The target is the ParE toxin of the parDE type II toxin-antitoxin system from Actinomycetes.

Target sequence: MYTVGISKQVDEQIAALPAEALATFHEAIVFLQVAPWNGNPFVGERPDAPMRTQTFGDGGRGMVTYLIIEYRRLVEIIQVTWYG

Starting nanobody (numbered sequentially along the chain): EVQLVESGGGLVQAGDSLRLSCTASGRTLDNMPMAWFRQAPGKEREFVSVINQASGNKDYADSVRGRFSISADSAKNTVYLQMNSLKPEDTAVYYCAVIRPIIITENGHLGLIHHWGQGTQVTVSS

Co-folded model of the target and the binder:
């Protein structure tokens, strides 16, 4: 399994999520812990790239951008975005 | 505290199907995410499948996608793994687990732990 880590900036982005997003955001975190490589490549032409995205929220209104540091079994969240 | 009991493993031939069960006791799962992992001899434990019981969202390792199916029966507090078109490389001990969403900050982590079952052996002969 992978450890999921965040910075202060990302922590603030998570805190800004609306209440209706939280359950699906937590599901996204579980996904990153067990299968982070199943997320979408951040750059669509690089399917093996370690920077990836995972959607959350109804209609995919949330997105987690993350970096997989495989040799440490670490997933670093780079950005959490909510489109409204 | 939750206790997990796997069942349904056994010896089968390539191409056969098996259904594994994981029943929780001691606590209701309350829509907690559940996953299957497997460990072949001499290898690291690897992800097989996950179900987010609240949403019904599921995912699979690429090696099993299209062959395995995860499902849940909340009334029985049970998660299933339907394994079709089994191959010798599917031979492993299969574990179920409750996965908690844990995020590590620079100030430490909450010290929550995941819960694992004892495992059930699946052997696929050629």
């Amino acid at each position: 399994m992978y450890t999921v880590g965040i910075s202060k900036q990302v922590d603030e982005q998570i805190a800004a999520l609306p209440a209706e997003a939280l359950a699906t955001f937590h599901e996204a975190i579980v996904f990153l812990q067990v299968a982070p490589w199943n997320g979408n490549p951040f750059v669509g032409e690089r399917p093996d790239a370690p920077m990836r995205t995972q959607t959350f929220g109804d209609g995919g209104r949330g997105m987690v951008t993350y970096l997989i540091i495989e040799y440490r079994r670490l997933v670093e969240i780079i950005q959490v975005t909510w489109y409204g | 505290e939750v206790q997990l009991v796997e069942s349904g493993g056994g010896l089968v031939q390539a191409g056969d199907s098996l259904r594994l069960s994981c029943t929780a006791s001691g606590r209701t799962l309350d829509n907690m995410p559940m996953a299957w992992f497997r460990q072949a001899p001499g290898k690291e434990r690897e992800f097989v499948s996950v179900i987010n019981q609240a949403s019904g969202n599921k995912d699979y390792a690429d090696s099993v996608r299209g062959r395995f199916s995860i499902s849940a029966d909340s009334a029985k507090n049970t998660v299933y793994l339907q394994m079709n078109s089994l191959k010798p490389e599917d031979t492993a001990v299969y574990y179920c687990a409750v996965i908690r969403p844990i995020i590590i900050t620079e100030n430490g982590h909450l010290g929550l732990i995941h819960h694992w079952g004892q495992g059930t052996q699946v052997t696929v002969s050629s």

All structures and outcomes below are computed, with designs compared by a predicted interface score, and none has been confirmed by experiment.

## Mutant 1: I102L

The nanobody mutation I102L, in CDR3, is inferior to the starting design by the score. I102 hydrogen-bonds through its backbone to target Q33, whereas the mutant cannot be placed reliably on the target. Leucine keeps the same backbone groups, so the β-branched side chain of isoleucine may help hold the loop in shape.

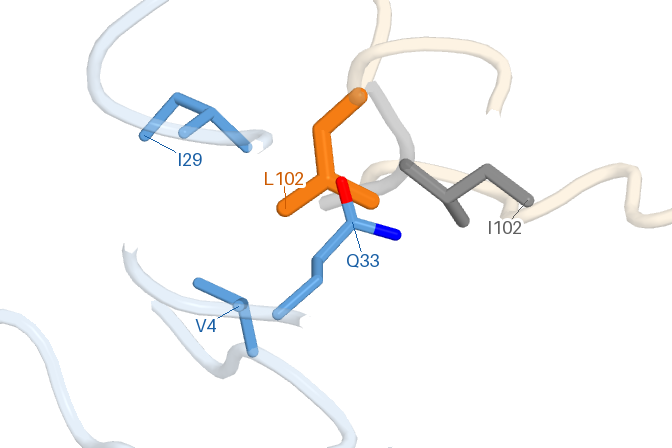
I102L beside target V4, I29 and Q33, with the old side chain gray, the new one orange and target residues blue. In every panel, a dashed line is a polar contact in that particular model; the text counts only contacts that most of the models share.

## Mutant 2: A54V

By the score, A54V in CDR2 is inferior. Nanobody A54 only grazes target E27, and with valine the binding mode becomes uncertain. Extra nonpolar bulk may be unwelcome beside this carboxylate.

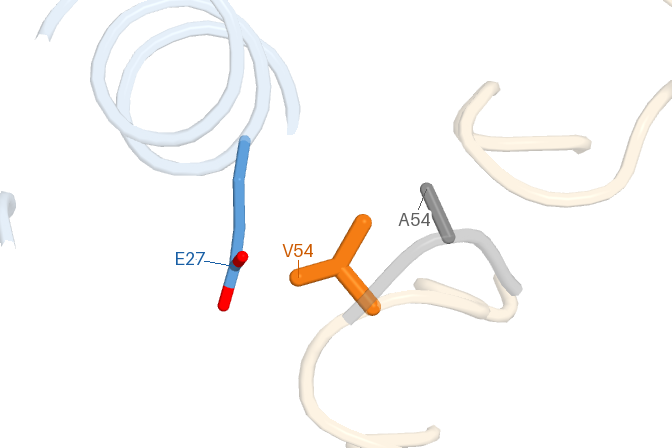
A54V next to target E27.

## Mutant 3: I102H

Histidine at CDR3 position 102, I102H, gives an inferior score. The original backbone bond to target Q33 cannot be assessed, because no dependable complex emerges. Like leucine, histidine lacks a β-branch, which fits a conformational role for isoleucine.

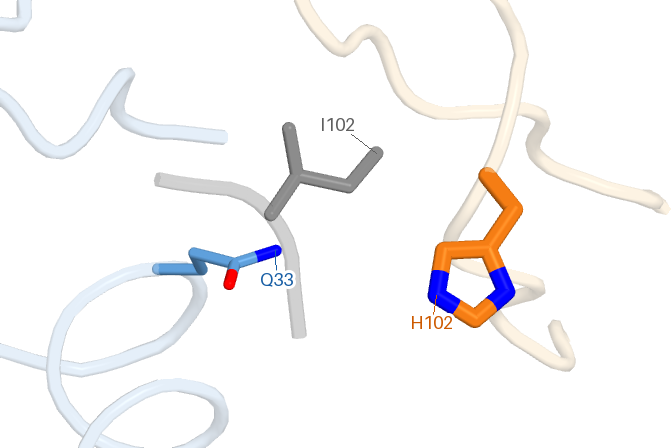
I102H overlaid on the earlier design's pose, with target Q33.

## Mutant 4: I104P

The CDR3 mutant I104P is inferior by the score. Nanobody I104 rests against target T3 and pairs backbone to backbone with V4 and I6, along a target strand. The mutant has no well-defined placement. Proline lacks an amide hydrogen and restricts the backbone, either of which could disrupt this pairing.

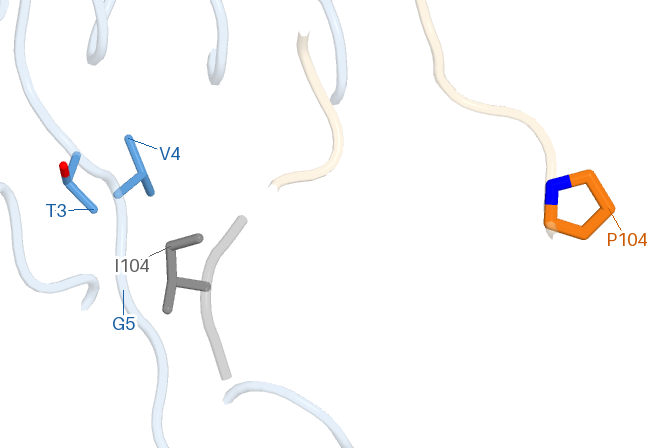
I104P overlaid on the earlier design's pose, with target T3, V4 and G5.

## Mutant 5: N52H

N52H, in CDR2, also scores as inferior. Asparagine lies against E27 on the target helix, while the histidine mutant docks too uncertainly for contacts to be assigned. The structure therefore offers no explanation.

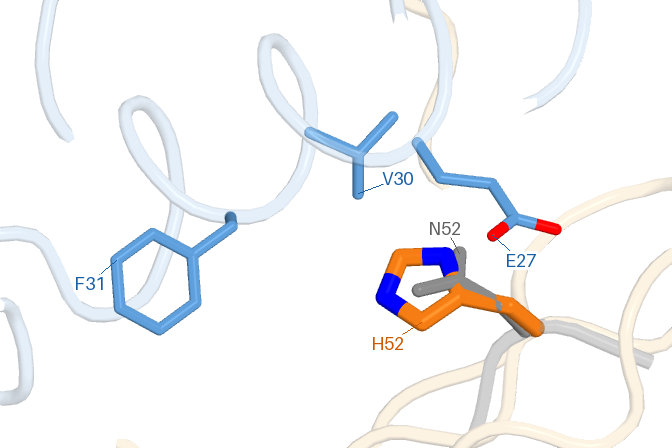
N52H near target E27, V30 and F31.

## Mutant 6: P101N

With P101N in CDR3, the design is inferior by the score. Nanobody P101 nestles among H26, I29 and V30 of the target helix, and the mutant yields no trustworthy arrangement. Asparagine is polar and more flexible, so it probably replaces neither the nonpolar surface nor the rigidity of the ring.

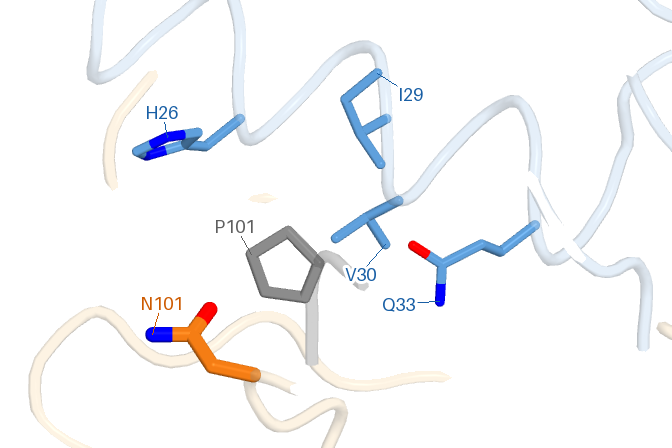
P101N overlaid on the earlier design's pose, with target H26, I29, V30 and Q33.

## Mutant 7: I102N

The score rates I102N, in CDR3, as inferior. In place of a complex with a backbone bond to target Q33, the prediction is again unresolved. Nonpolar, aromatic and polar replacements all fare worse, suggesting that the particular shape of isoleucine matters.

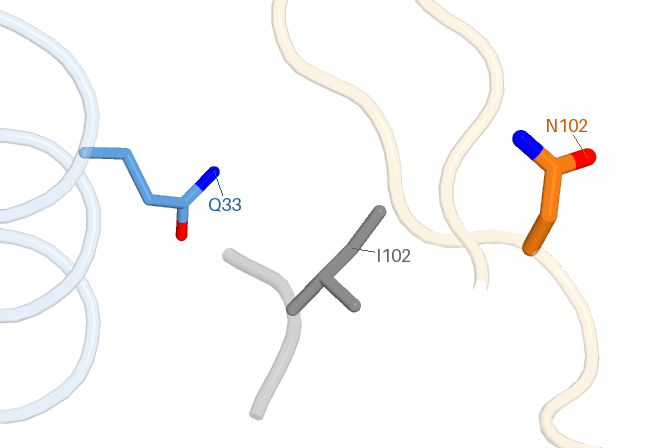
I102N overlaid on the earlier design's pose, with target Q33.

## Mutant 8: S55N

S55N in CDR2 is inferior by the score, and the starting sequence remains the best design so far. Nanobody S55 hydrogen-bonds to target E27 through both backbone and side chain, but the mutant's position on the target is unclear. A short hydroxyl may suit this paired geometry better than a longer amide.

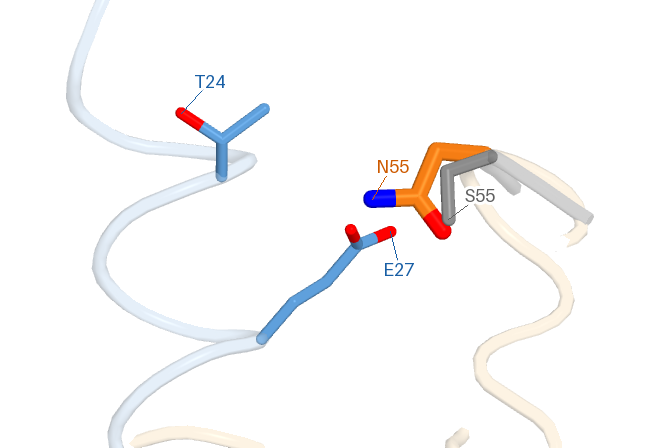
S55N overlaid on the earlier design's pose, with target T24 and E27.

## Mutant 9: N52Y

The CDR2 mutation N52Y is far superior by the score and is carried forward in the best design so far. Where asparagine meets only target E27, tyrosine lies across E27, V30 and F31 and hydrogen-bonds to the F31 backbone. Nanobody A54 gains packing and a backbone hydrogen bond with E27, while nanobody V50 loses contact with target V34.

The improvement plausibly comes from a ring that covers nonpolar helix surface and carries a hydroxyl at its tip. Histidine, shorter and more polar, gives no such benefit, so aromaticity alone appears insufficient.

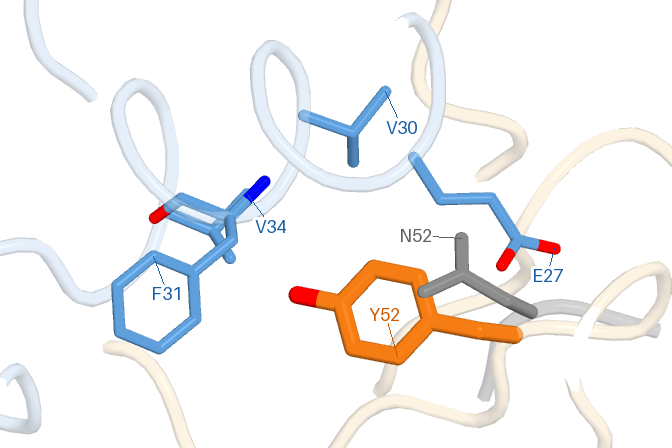
N52Y beside target E27, V30, F31 and V34.

## Mutant 10: P101R

Adding P101R in CDR3 makes the design far inferior by the score. Proline fits against target H26, I29 and V30, whereas arginine leaves the docking undetermined. A long, charged side chain seems poorly matched to this largely nonpolar site.

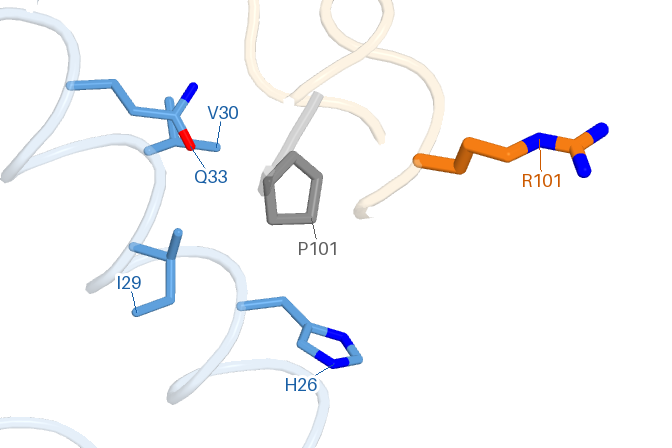
P101R overlaid on the earlier design's pose, with target H26, I29, V30 and Q33.

## Mutant 11: P101Y

P101Y, at the same CDR3 position, scores as far inferior. No credible complex replaces the one in which proline touches target H26, I29 and V30. Tyrosine offers ample nonpolar surface, so its bulk or the loss of backbone constraint is the likelier problem.

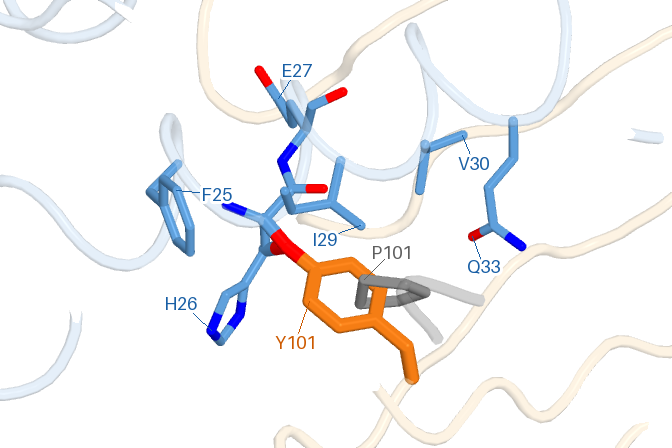
P101Y among target F25, H26, E27, I29, V30 and Q33.

## Mutant 12: Y52P

By the score, Y52P in CDR2 is far inferior to the best design so far. Proline still touches target E27 and F31, but loses the V30 contact and the hydrogen bond to the F31 backbone. Nanobody V50 now meets target F31 and V34, and nanobody D59 meets F31, evidently without compensating. This supports the inference that position 52 benefits from the reach and hydroxyl of tyrosine.

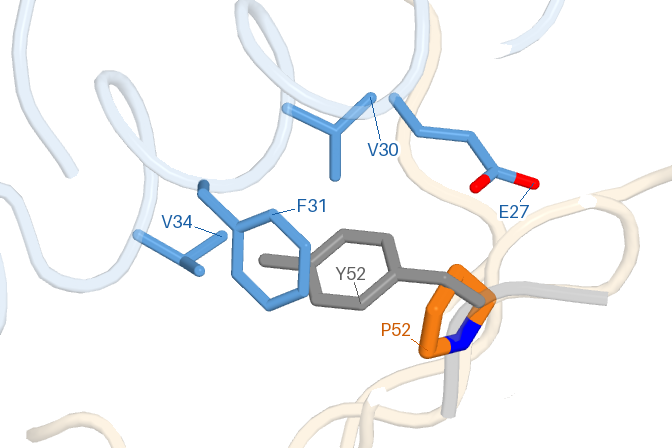
Y52P beside target E27, V30, F31 and V34.

## Mutant 13: P33E

The CDR1 mutant P33E is far inferior by the score. Nanobody P33 sits against target V30, and with glutamate the complex cannot be modelled with confidence. A carboxylate here would face a nonpolar side chain and might also be repelled by target E27.

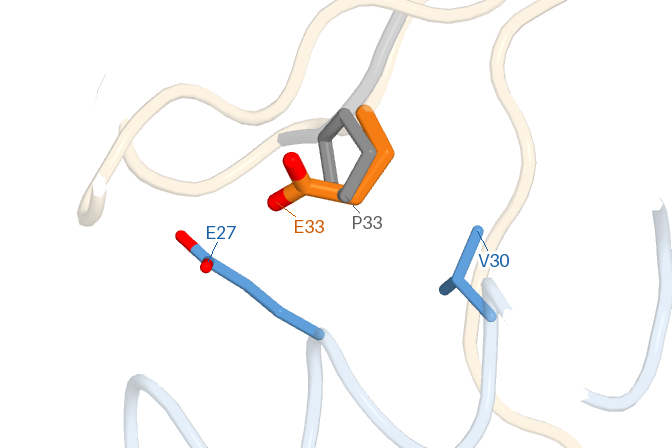
P33E near target E27 and V30.

## Mutant 14: N57R

N57R in CDR2 is superior by the score and joins N52Y in the best design so far. Asparagine makes no persistent contact with the target, whereas arginine hydrogen-bonds to both the backbone and the side chain of target T55. Its length and multiple donors probably let it reach this strand, extending the interface beyond the helix.

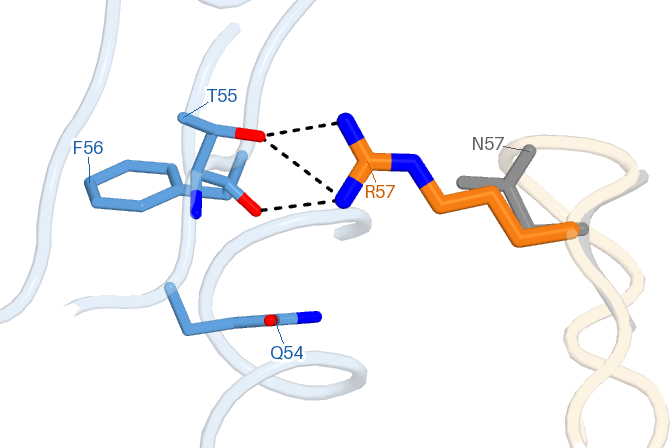
N57R beside target Q54, T55 and F56.

## Mutant 15: H109L

The CDR3 mutation H109L gives a design that is inferior by the score. Neither histidine nor leucine touches the target consistently, so the contacts do not account for the result.

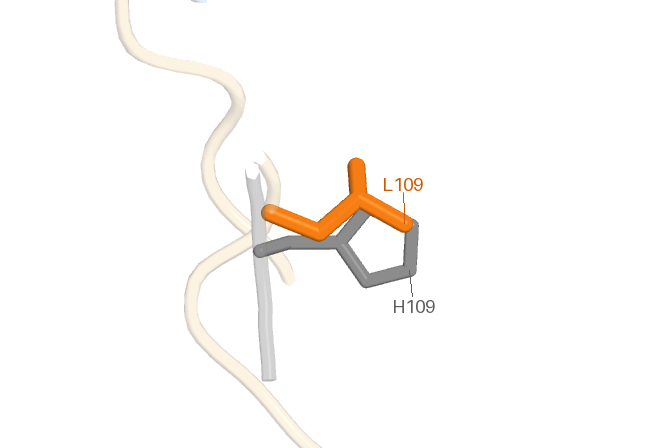
H109L, with no target residue close enough to be drawn.

## Mutant 16: P101L

Leucine at CDR3 position 101, P101L, is far inferior by the score. It retains proline's contacts with target H26 and I29 but loses V30, and the nanobody shifts on the target. Nanobody I99 separates from target M1 and V34, and nanobody R100 loses its backbone bond to Q33.

New contacts form from nanobody P33 to target E27 and from nanobody A54 to target A23, along with a backbone pairing of nanobody G108 with target I6. They do not offset the losses. Since even a nonpolar replacement fares poorly, the compact, rigid proline ring probably keeps CDR3 aligned with the helix.

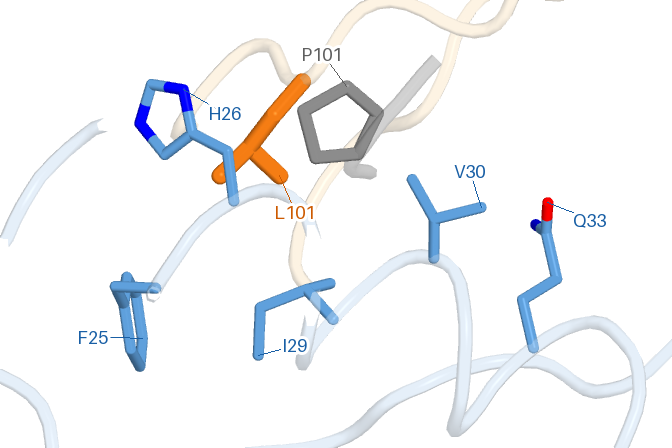
P101L among target F25, H26, I29, V30 and Q33.

## Mutant 17: H114E

The score for H114E, in CDR3, is far inferior. Histidine leans against target M1, while glutamate has no stable partner on the target. A flat ring likely suits the methionine better than a carboxylate that favors solvent.

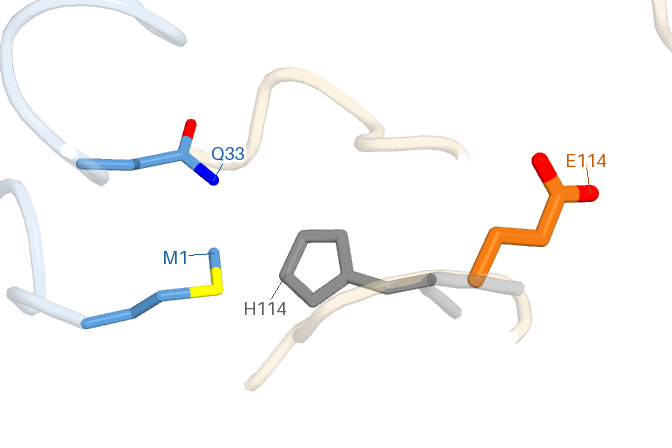
H114E near target M1 and Q33.

## Mutant 18: I99L

I99L in CDR3 is far inferior by the score and is not kept. Isoleucine bridges target M1, V30 and V34, but leucine reaches only V30. Nanobody F37 also loses target V34, Y52 its bond to the target F31 backbone, and R100 its backbone bond to target Q33.

Further along CDR3, G108 and L110 gain backbone pairing with target I6 and V4, respectively, and L110 also lies against V4. Moving one branch point thus appears to disturb contacts well beyond the mutated residue.

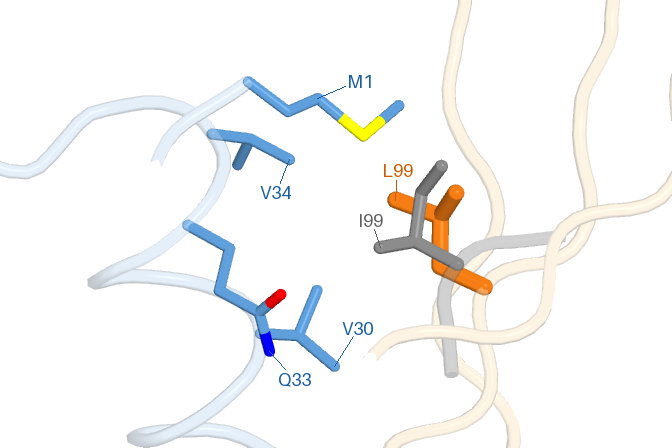
I99L among target M1, V30, Q33 and V34.

## Final design and the target's preferences

The best design overall carries N52Y and N57R. It is far superior to the starting design by the score, and its interface is predicted with confidence.

Final sequence: EVQLVESGGGLVQAGDSLRLSCTASGRTLDNMPMAWFRQAPGKEREFVSVIYQASGRKDYADSVRGRFSISADSAKNTVYLQMNSLKPEDTAVYYCAVIRPIIITENGHLGLIHHWGQGTQVTVSS

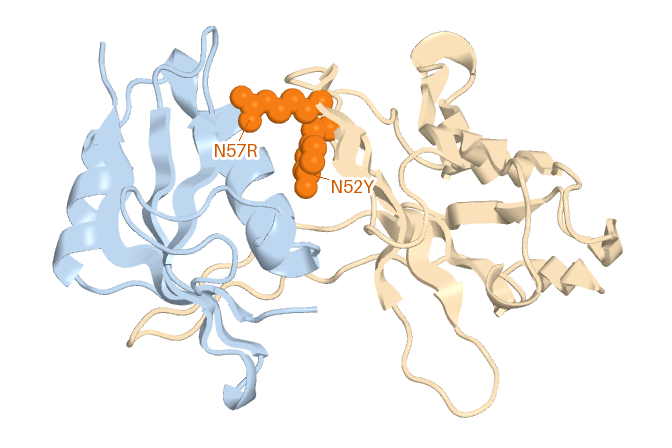
The final complex, with the target pale blue, the nanobody pale orange and the side chains that differ from the start shown as orange spheres.

The predictions favor close nonpolar coverage of the target helix at I29, V30, F31 and V34, together with target M1. On the nanobody, this means proline at 33 and 101, isoleucine at 99, histidine at 114, and tyrosine at 52, where it combines packing with a hydrogen bond. Nanobody F37, F47 and I103 complete this surface, although they are not varied here.

Among polar contacts, the models favor small residues at nanobody 54 and 55 that present hydrogen-bond donors to target E27, and a long donor such as arginine at 57 to reach target T55. They also retain the bonds from nanobody D59 and Y60 to target N38. In CDR3, they favor isoleucine at 102 and 104, where the backbone engages target Q33 and target V4 and I6, respectively.

The predictions disfavor acidic residues facing target V30 or M1, proline at nanobody 52 or 104, histidine at 52, added bulk at 54 or 55, leucine at 109, and every tested replacement of P101 or I102. Even isoleucine-to-leucine exchanges at 99 and 102 are disfavored, suggesting that this target selects for side-chain shape as well as hydrophobicity.